Minibinder design against a DUF7674 family protein from Actinoplanes

Target sequence, DUF7674 family protein: MSDYVPSPVAVAAMRRLVASVAGTGPILEEHVNDNDEVLPHLLIADLRRWFVDAVVAGNARGVTDFLAAIEVLYASEDPDTRNVMEVSFMEDLLALPDANEQAAIEVLQLRAGPRTREGLIATYTYLHPPGDEARPAS
Starting design, a 69-residue minibinder: RSRLSAYEERLFTLLRVAERQGPFSPEVQRAMERVDRFVERESDEDDLSPDERRQLALMRRLGREVRRQ

Modelled complex:
């Protein structure tokens, strides 16, 4: 049995994201029903999938609101909140994206706020470090 | 603040999910694949500190525990 307790600040940040993006409430509701608590690294994965679906469906308001909400999370002074965004939102999106995820990445590149864009660049650089070129023969 | 801490939190999250839903969930399987890839990538670094080696060993043990649920 795990003694792990999610960061309360990161939990609050996840709830604020959901509160600011119409249509994501059922995702939070299902998450809590399944897990009996908010687990930020898991919830953000569902919200990331919602964002990808919103881009593909042409949900312009949902996309705009989601971009504004994640900009706040990327601007957070709380490192646990930023870690959730870096690893469980952005890295998962950028690692081996399918066609729908590629469309969402293009939206981020064109329309994300400055802190989100910094996060995209930092995660891309982590995956493709310039001083340690990709291992071509591996 | 390192990616090791973030992925460790992710593993603890997956353990809690596996305790309730079992390790066969497609969501747990996909998340574990990314953790495995991360651990493999970090384990290949030649200049790991002793603390980093211990964290990676712990993460491997936690990953086995997730699958055992």
């Amino acid at each position: 049995m795990s003694d792990y307790v999610p960061s309360p600040v990161a939990v609050a940040a996840m709830r604020r994201l959901v509160a600011s993006v119409a249509g994501t409430g059922p995702i939070l509701e299902e998450h809590v029903n399944d897990n009996d608590e908010v687990l930020p690294h898991l919830l953000i994965a569902d919200l990331r999938r919602w964002f990808v679906d919103a881009v593909v469906a042409g949900n312009a308001r949902g996309v705009t609101d989601f971009l504004a909400a994640i900009e706040v999370l990327y601007a957070s002074e709380d490192p646990d909140t930023r870690n959730v965004m870096e690893v469980s939102f952005m890295e998962d999106l950028l690692a081996l994206p399918d066609a729908n995820e590629q469309a969402a990445i293009e939206v981020l590149q064109l329309r994300a706020g400055p802190r989100t864009r910094e996060g995209l660049i930092a995660t891309y650089t982590y995956l493709h470090p310039p001083g340690d070129e990709a291992r071509p023969a591996s | 603040r390192s990616r090791l801490s973030a992925y460790e939190e992710r593993l603890f999250t997956l353990l809690r999910v596996a305790e309730r839903q079992g390790p066969f969930s497609p969501e747990v399987q996909r998340a574990m694949e990314r953790v495995d890839r991360f651990v493999e990538r970090e384990s290949d670094e030649d200049d790991l500190s002793p603390d980093e080696r211990r964290q990676l060993a712990l993460m491997r043990r936690l990953g086995r525990e997730v699958r055992r649920q």

Nothing here was measured: the structures are computed models, and the outcomes are in silico predictions of binding that rest on how a model scored each interface.

Trial 1 combined R3→F + R41→F, and the pair was predicted to be damaging to binding. Each trial was judged against the incumbent, the best design so far, which here was the starting design and stayed so. In its model, the binder's R3, on helix 1, formed a salt bridge with the target's E91 and packed on its Y126. R41, on helix 2, packed on Y126 and hydrogen-bonded to that residue's backbone. Neither phenylalanine could be placed reliably, so the new contacts are unknown. Losing R3's positive charge beside E91 may have hurt, but the trial can't separate the two mutations.

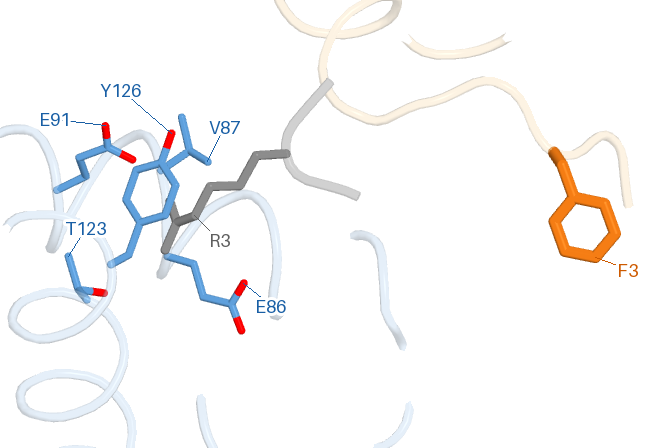
Close-up of R3→F, laid onto the earlier design's pose, with the old side chain in gray, the new one in orange and the target's E86, V87, E91, T123 and Y126 in blue. Only one of the repeated predictions is pictured each time, with dashes for its possible hydrogen bonds; the text goes by what most predictions agree on, which may be fewer bonds.

Trial 2 tested E9→L on helix 1, which was computed to be strongly unfavorable. The binder's E9 had packed on the target's Y4 and hydrogen-bonded to H41, though it also sat near D80, another negative charge. The model gave no dependable position for L9. A likely reason for the drop is that leucine, being nonpolar, cannot replace the hydrogen bond to H41. The starting design remained the incumbent.

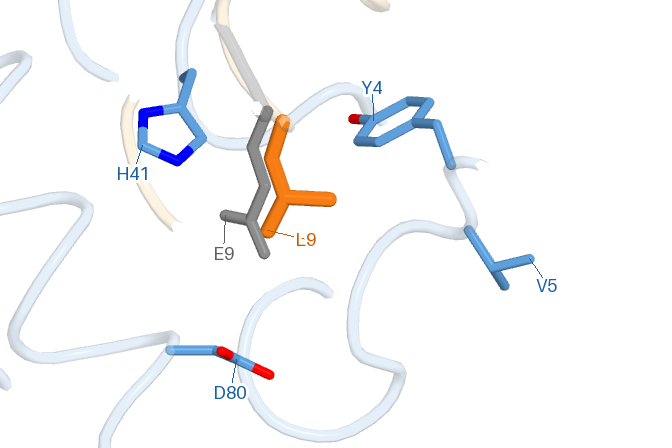
Close-up of E9→L with the target's Y4, V5, H41 and D80.

Trial 3 changed a loop residue, E45→R, and was predicted to be tolerated, with next to no change. Neither the glutamate nor the arginine held a lasting contact with the target, which fits the flat result. The mutation was not carried forward.

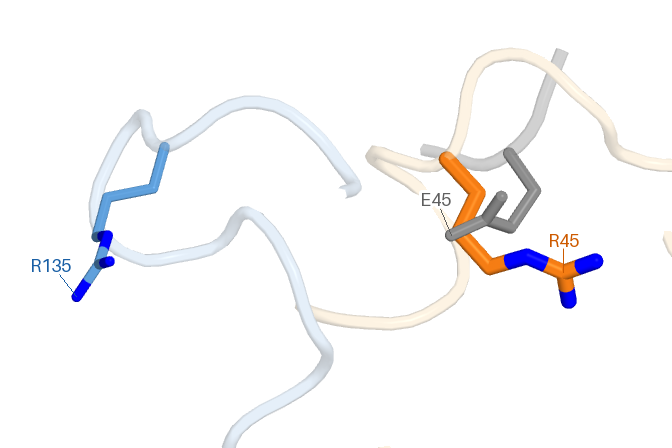
Close-up of E45→R with the target's R135.

Trial 4 paired E27→Q + E45→R, and together they were predicted to be advantageous. At the start of helix 2, the binder's E27 had made a salt bridge with the target's R49 while lying close to the like-charged D46. Q27 instead hydrogen-bonded to N35 and packed on L42. A neutral side chain may suit this spot because it avoids repulsion from D46. R45 still had no steady contact, and E45→R alone had been neutral, so E27→Q probably accounts for most of the gain. Both mutations entered the new incumbent.

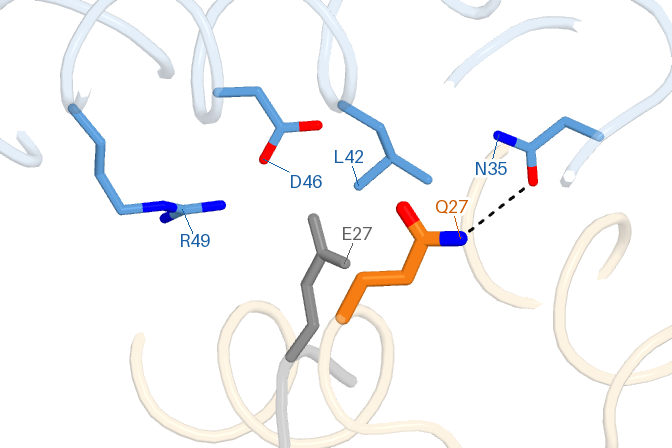
Close-up of E27→Q with the target's N35, L42, D46 and R49.

Trial 5 returned to E9→L, now in the improved background, and it was again computed to be unfavorable, by a plain margin. This time leucine had a clear position and still packed on the target's Y4, but the hydrogen bond to H41 was gone. Relief from the nearby charge of D80 evidently did not make up for what was lost. E9 was kept.

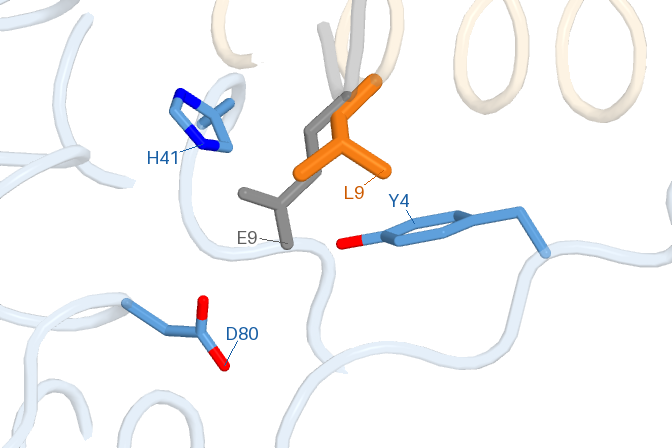
Close-up of E9→L in the later background with the target's Y4, H41 and D80.

Trial 6 tried L15→N on helix 1, and the change was predicted to be tolerated, leaving binding about level. The binder's L15 had packed on M1 and S2 at the target's N-terminus, whereas N15 made no steady contact. That packing presumably contributed little. With no gain to carry forward, L15 stayed.

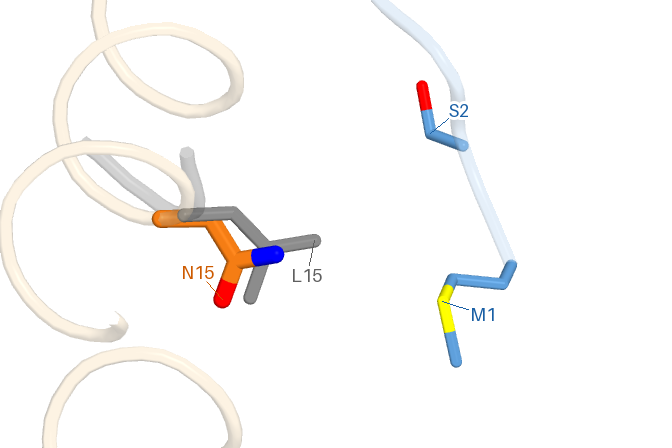
Close-up of L15→N with the target's M1 and S2.

Trial 7 made Y7→R on helix 1, a mutation predicted to be advantageous. The binder's Y7 had packed on the target's V87 and E91 and hydrogen-bonded to E91. R7 kept the packing on V87, formed a salt bridge with E91, and added packing and a hydrogen bond to Y126. A positive charge facing an acidic residue is a plausible source of the gain. Y7→R joined E27→Q and E45→R in the incumbent.

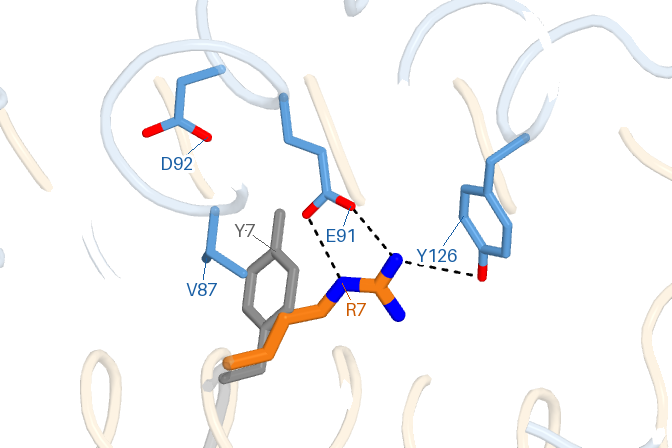
Close-up of Y7→R with the target's V87, E91, D92 and Y126.

Trial 8 introduced R30→Y + E40→T, both on helix 2, and the pair was computed to be strongly unfavorable. The binder's R30 had bridged to the target's D46 and packed on R49, despite their like charges. Y30 offered only a hydrogen bond to R48. E40 had packed on L96, and T40 touched nothing steadily. Losing the charge pair with D46 may have mattered, but the two mutations were never tested apart. Neither was kept.

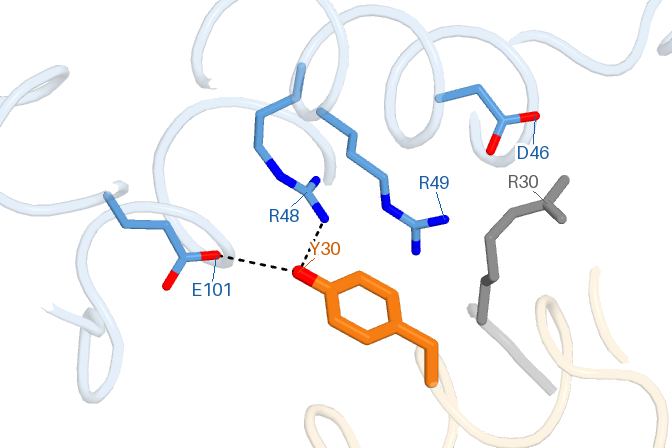
Close-up of R30→Y with the target's D46, R48, R49 and E101.

Trial 9 replaced a helix 3 residue, E52→V, and was predicted to be severely damaging. The binder's E52 had hydrogen-bonded to the target's Y126, and V52 made no steady contact. Valine's side chain is nonpolar and cannot form that bond, which probably explains at least part of the loss. E52 remained in place.

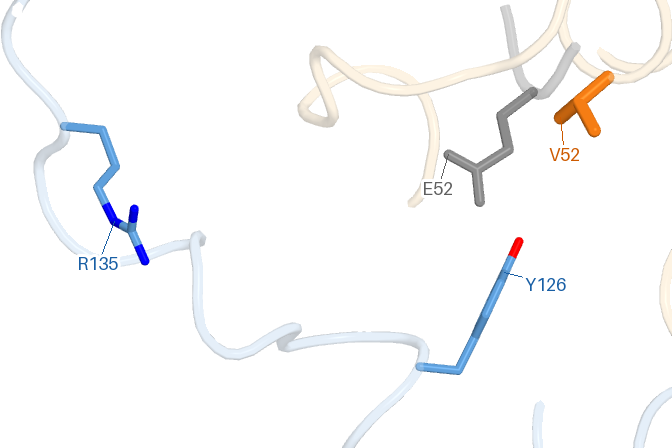
Close-up of E52→V with the target's Y126 and R135.

Trial 10 joined Q27→E + F38→M on helix 2, and the combination was predicted to be highly damaging. In the incumbent, Q27 hydrogen-bonded to the target's H31 and N35 and packed on L42, while F38 packed on E91. Neither new side chain could be placed with confidence. Restoring a negative charge near D46 is one possible cause, but F38→M changed at the same time. The incumbent stood.

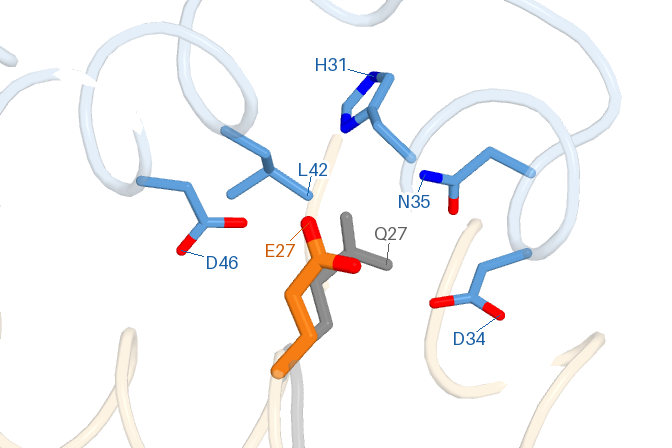
Close-up of Q27→E, laid onto the earlier design's pose, with the target's H31, D34, N35, L42 and D46.

Trial 11 put together R20→Q + Q27→A, a pair computed to be unfavorable. On helix 1, the binder's R20 had hydrogen-bonded to the backbone of the target's N35, and Q20 did not. A27 likewise gave up all of Q27's contacts with H31, N35 and L42. Alanine is too small and nonpolar to stand in for glutamine, though the share of the loss due to each mutation is unknown. Both were dropped.

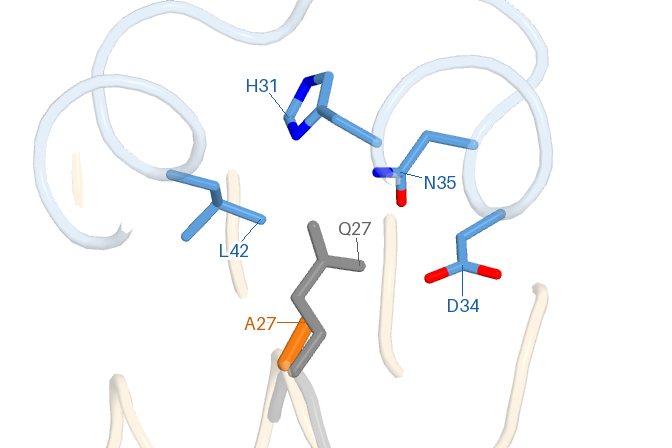
Close-up of Q27→A with the target's H31, D34, N35 and L42.

Trial 12 enlarged a small helix 1 residue, A6→Y, and was predicted to be badly damaging. The binder's A6 packed on the target's N83 and V87. Y6 still did so, and its backbone gained a hydrogen bond to N83, so its own contacts do not explain the result. Nearby, however, R7 lost both contacts with Y126. The extra bulk may have disturbed its neighbors. A6 was retained.

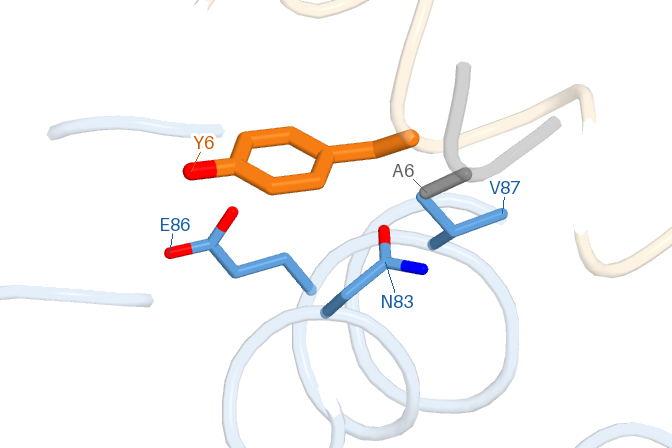
Close-up of A6→Y with the target's N83, E86 and V87.

Trial 13 combined R7→Y + R37→L, and the pair was predicted to be tolerated, with binding nearly unchanged. Y7 returned to packing on the target's V87 and E91 with a hydrogen bond to E91, giving up the salt bridge. On helix 2, the binder's R37 had bridged to E101, while L37 made only slight contact with L96. Two lost salt bridges with no clear penalty are not explained by these contacts, and opposing effects could be hidden in the pair. R7 and R37 stayed.

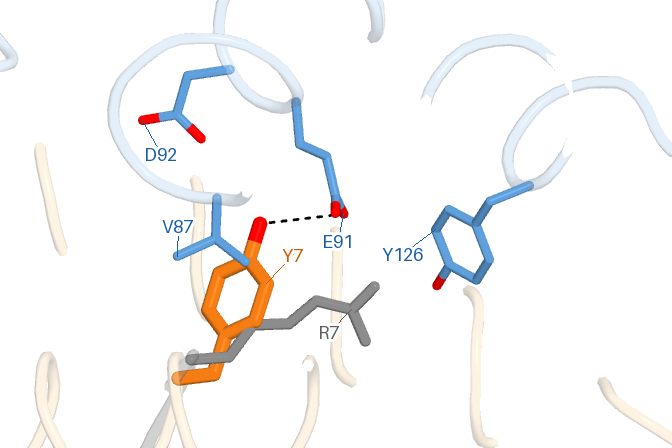
Close-up of R7→Y with the target's V87, E91, D92 and Y126.

Trial 14 tested Q27→R, which was computed to be very unfavorable. R27 formed salt bridges with the target's E30, D34 and D46 and packed on L42 and D46, yet lost the hydrogen bonds to H31 and N35. The new salt bridges would suggest a better result, so the contacts leave the outcome largely unexplained. Repulsion from the nearby R49 may have contributed. Q27 was kept.

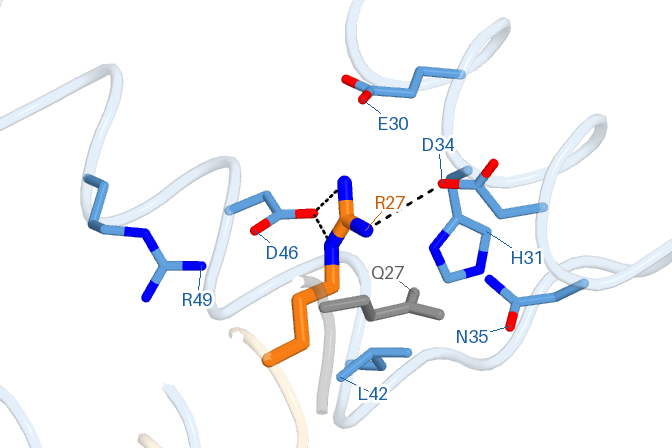
Close-up of Q27→R with the target's E30, H31, D34, N35, L42, D46 and R49.

Trial 15 made the milder change E52→D and was predicted to be damaging all the same. Aspartate keeps the negative charge, but D52 lost the hydrogen bond to the target's Y126 and had no steady contact. Its side chain is shorter than glutamate's, which may be why the bond was lost. E52 stayed in the incumbent.

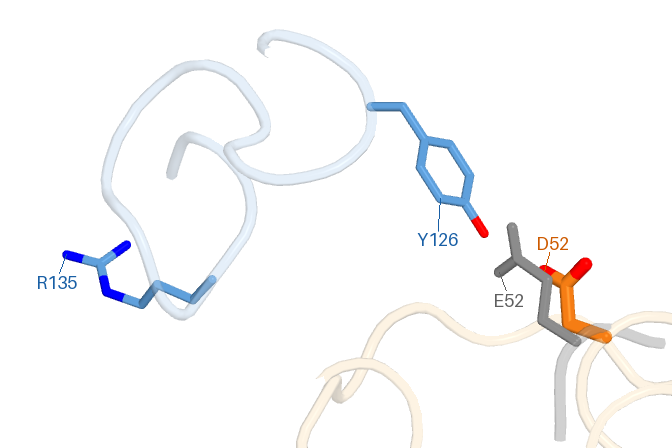
Close-up of E52→D with the target's Y126 and R135.

Trial 16 made R41→F alone on helix 2, and it was predicted to be hugely advantageous. The binder's R41 had packed on the target's L96 and hydrogen-bonded to the backbone of L127. F41 gave up that bond and packed on A95, L96, L127 and H128. A large aromatic side chain probably suits this mostly nonpolar patch better than a charged one. R41→F was added to the incumbent.

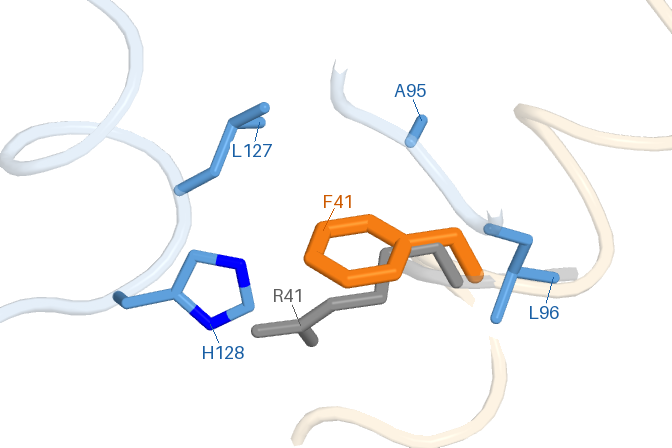
Close-up of R41→F with the target's A95, L96, L127 and H128.

Trial 17 joined T13→I on helix 1 + A31→R on helix 2, and the pair was computed to be strongly unfavorable. I13 kept the packing on the target's L39 and L42 and extended it to Y4 and H41. R31 gained a salt bridge with D46, a hydrogen bond to the backbone of L42, and packing on L42 and A45. These added contacts do not explain the loss. Elsewhere, E9 lost its hydrogen bond to H41, which may be part of it. The incumbent was unchanged.

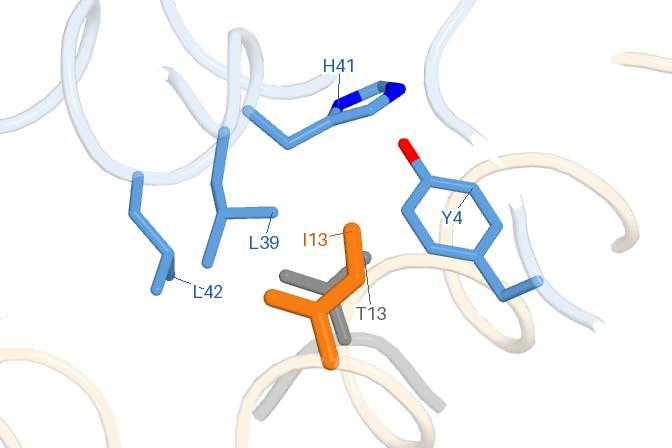
Close-up of T13→I with the target's Y4, L39, H41 and L42.

The best design overall was therefore the one from trial 16, carrying Y7→R, E27→Q, R41→F and E45→R. It was predicted to bind far better than the starting design.

Final design: RSRLSAREERLFTLLRVAERQGPFSPQVQRAMERVDRFVEFESDRDDLSPDERRQLALMRRLGREVRRQ

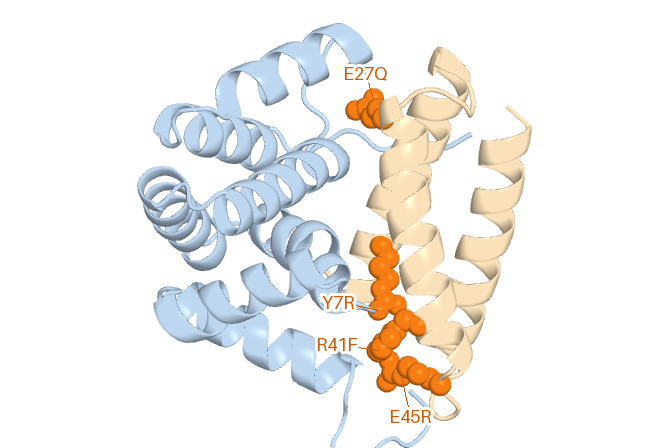
The whole final complex, with the target in pale blue, the binder in pale orange and the side chains that differ from the start as orange spheres.

For this target, the predictions favor a binder that matches a few polar and charged sites and fills one nonpolar patch. The clearest lesson is at position 41, where a large aromatic side chain is favored against A95, L96, L127 and H128. Position 9 wants glutamate, which can hydrogen-bond to H41; leucine failed there twice. Position 52 also wants glutamate, to reach Y126, since both valine and the shorter aspartate did worse. At position 27, neutral, polar glutamine is favored near H31, N35 and L42. Arginine there was predicted to be harmful, and glutamate and alanine also fared badly, though each of those was tested with a second mutation. Arginine at position 7 suits E91 and Y126, but tyrosine may serve nearly as well, as its return alongside R37→L cost little. Position 6 should stay small. Losing R3, or R30 together with E40, coincided with worse predictions, so keeping them is the cautious choice. Positions 15 and 45 appear more forgiving. Above all, extra contacts or salt bridges should not be taken as proof of a better binder: A6→Y, Q27→R and the T13→I + A31→R pair all gained some and were still predicted to be much worse.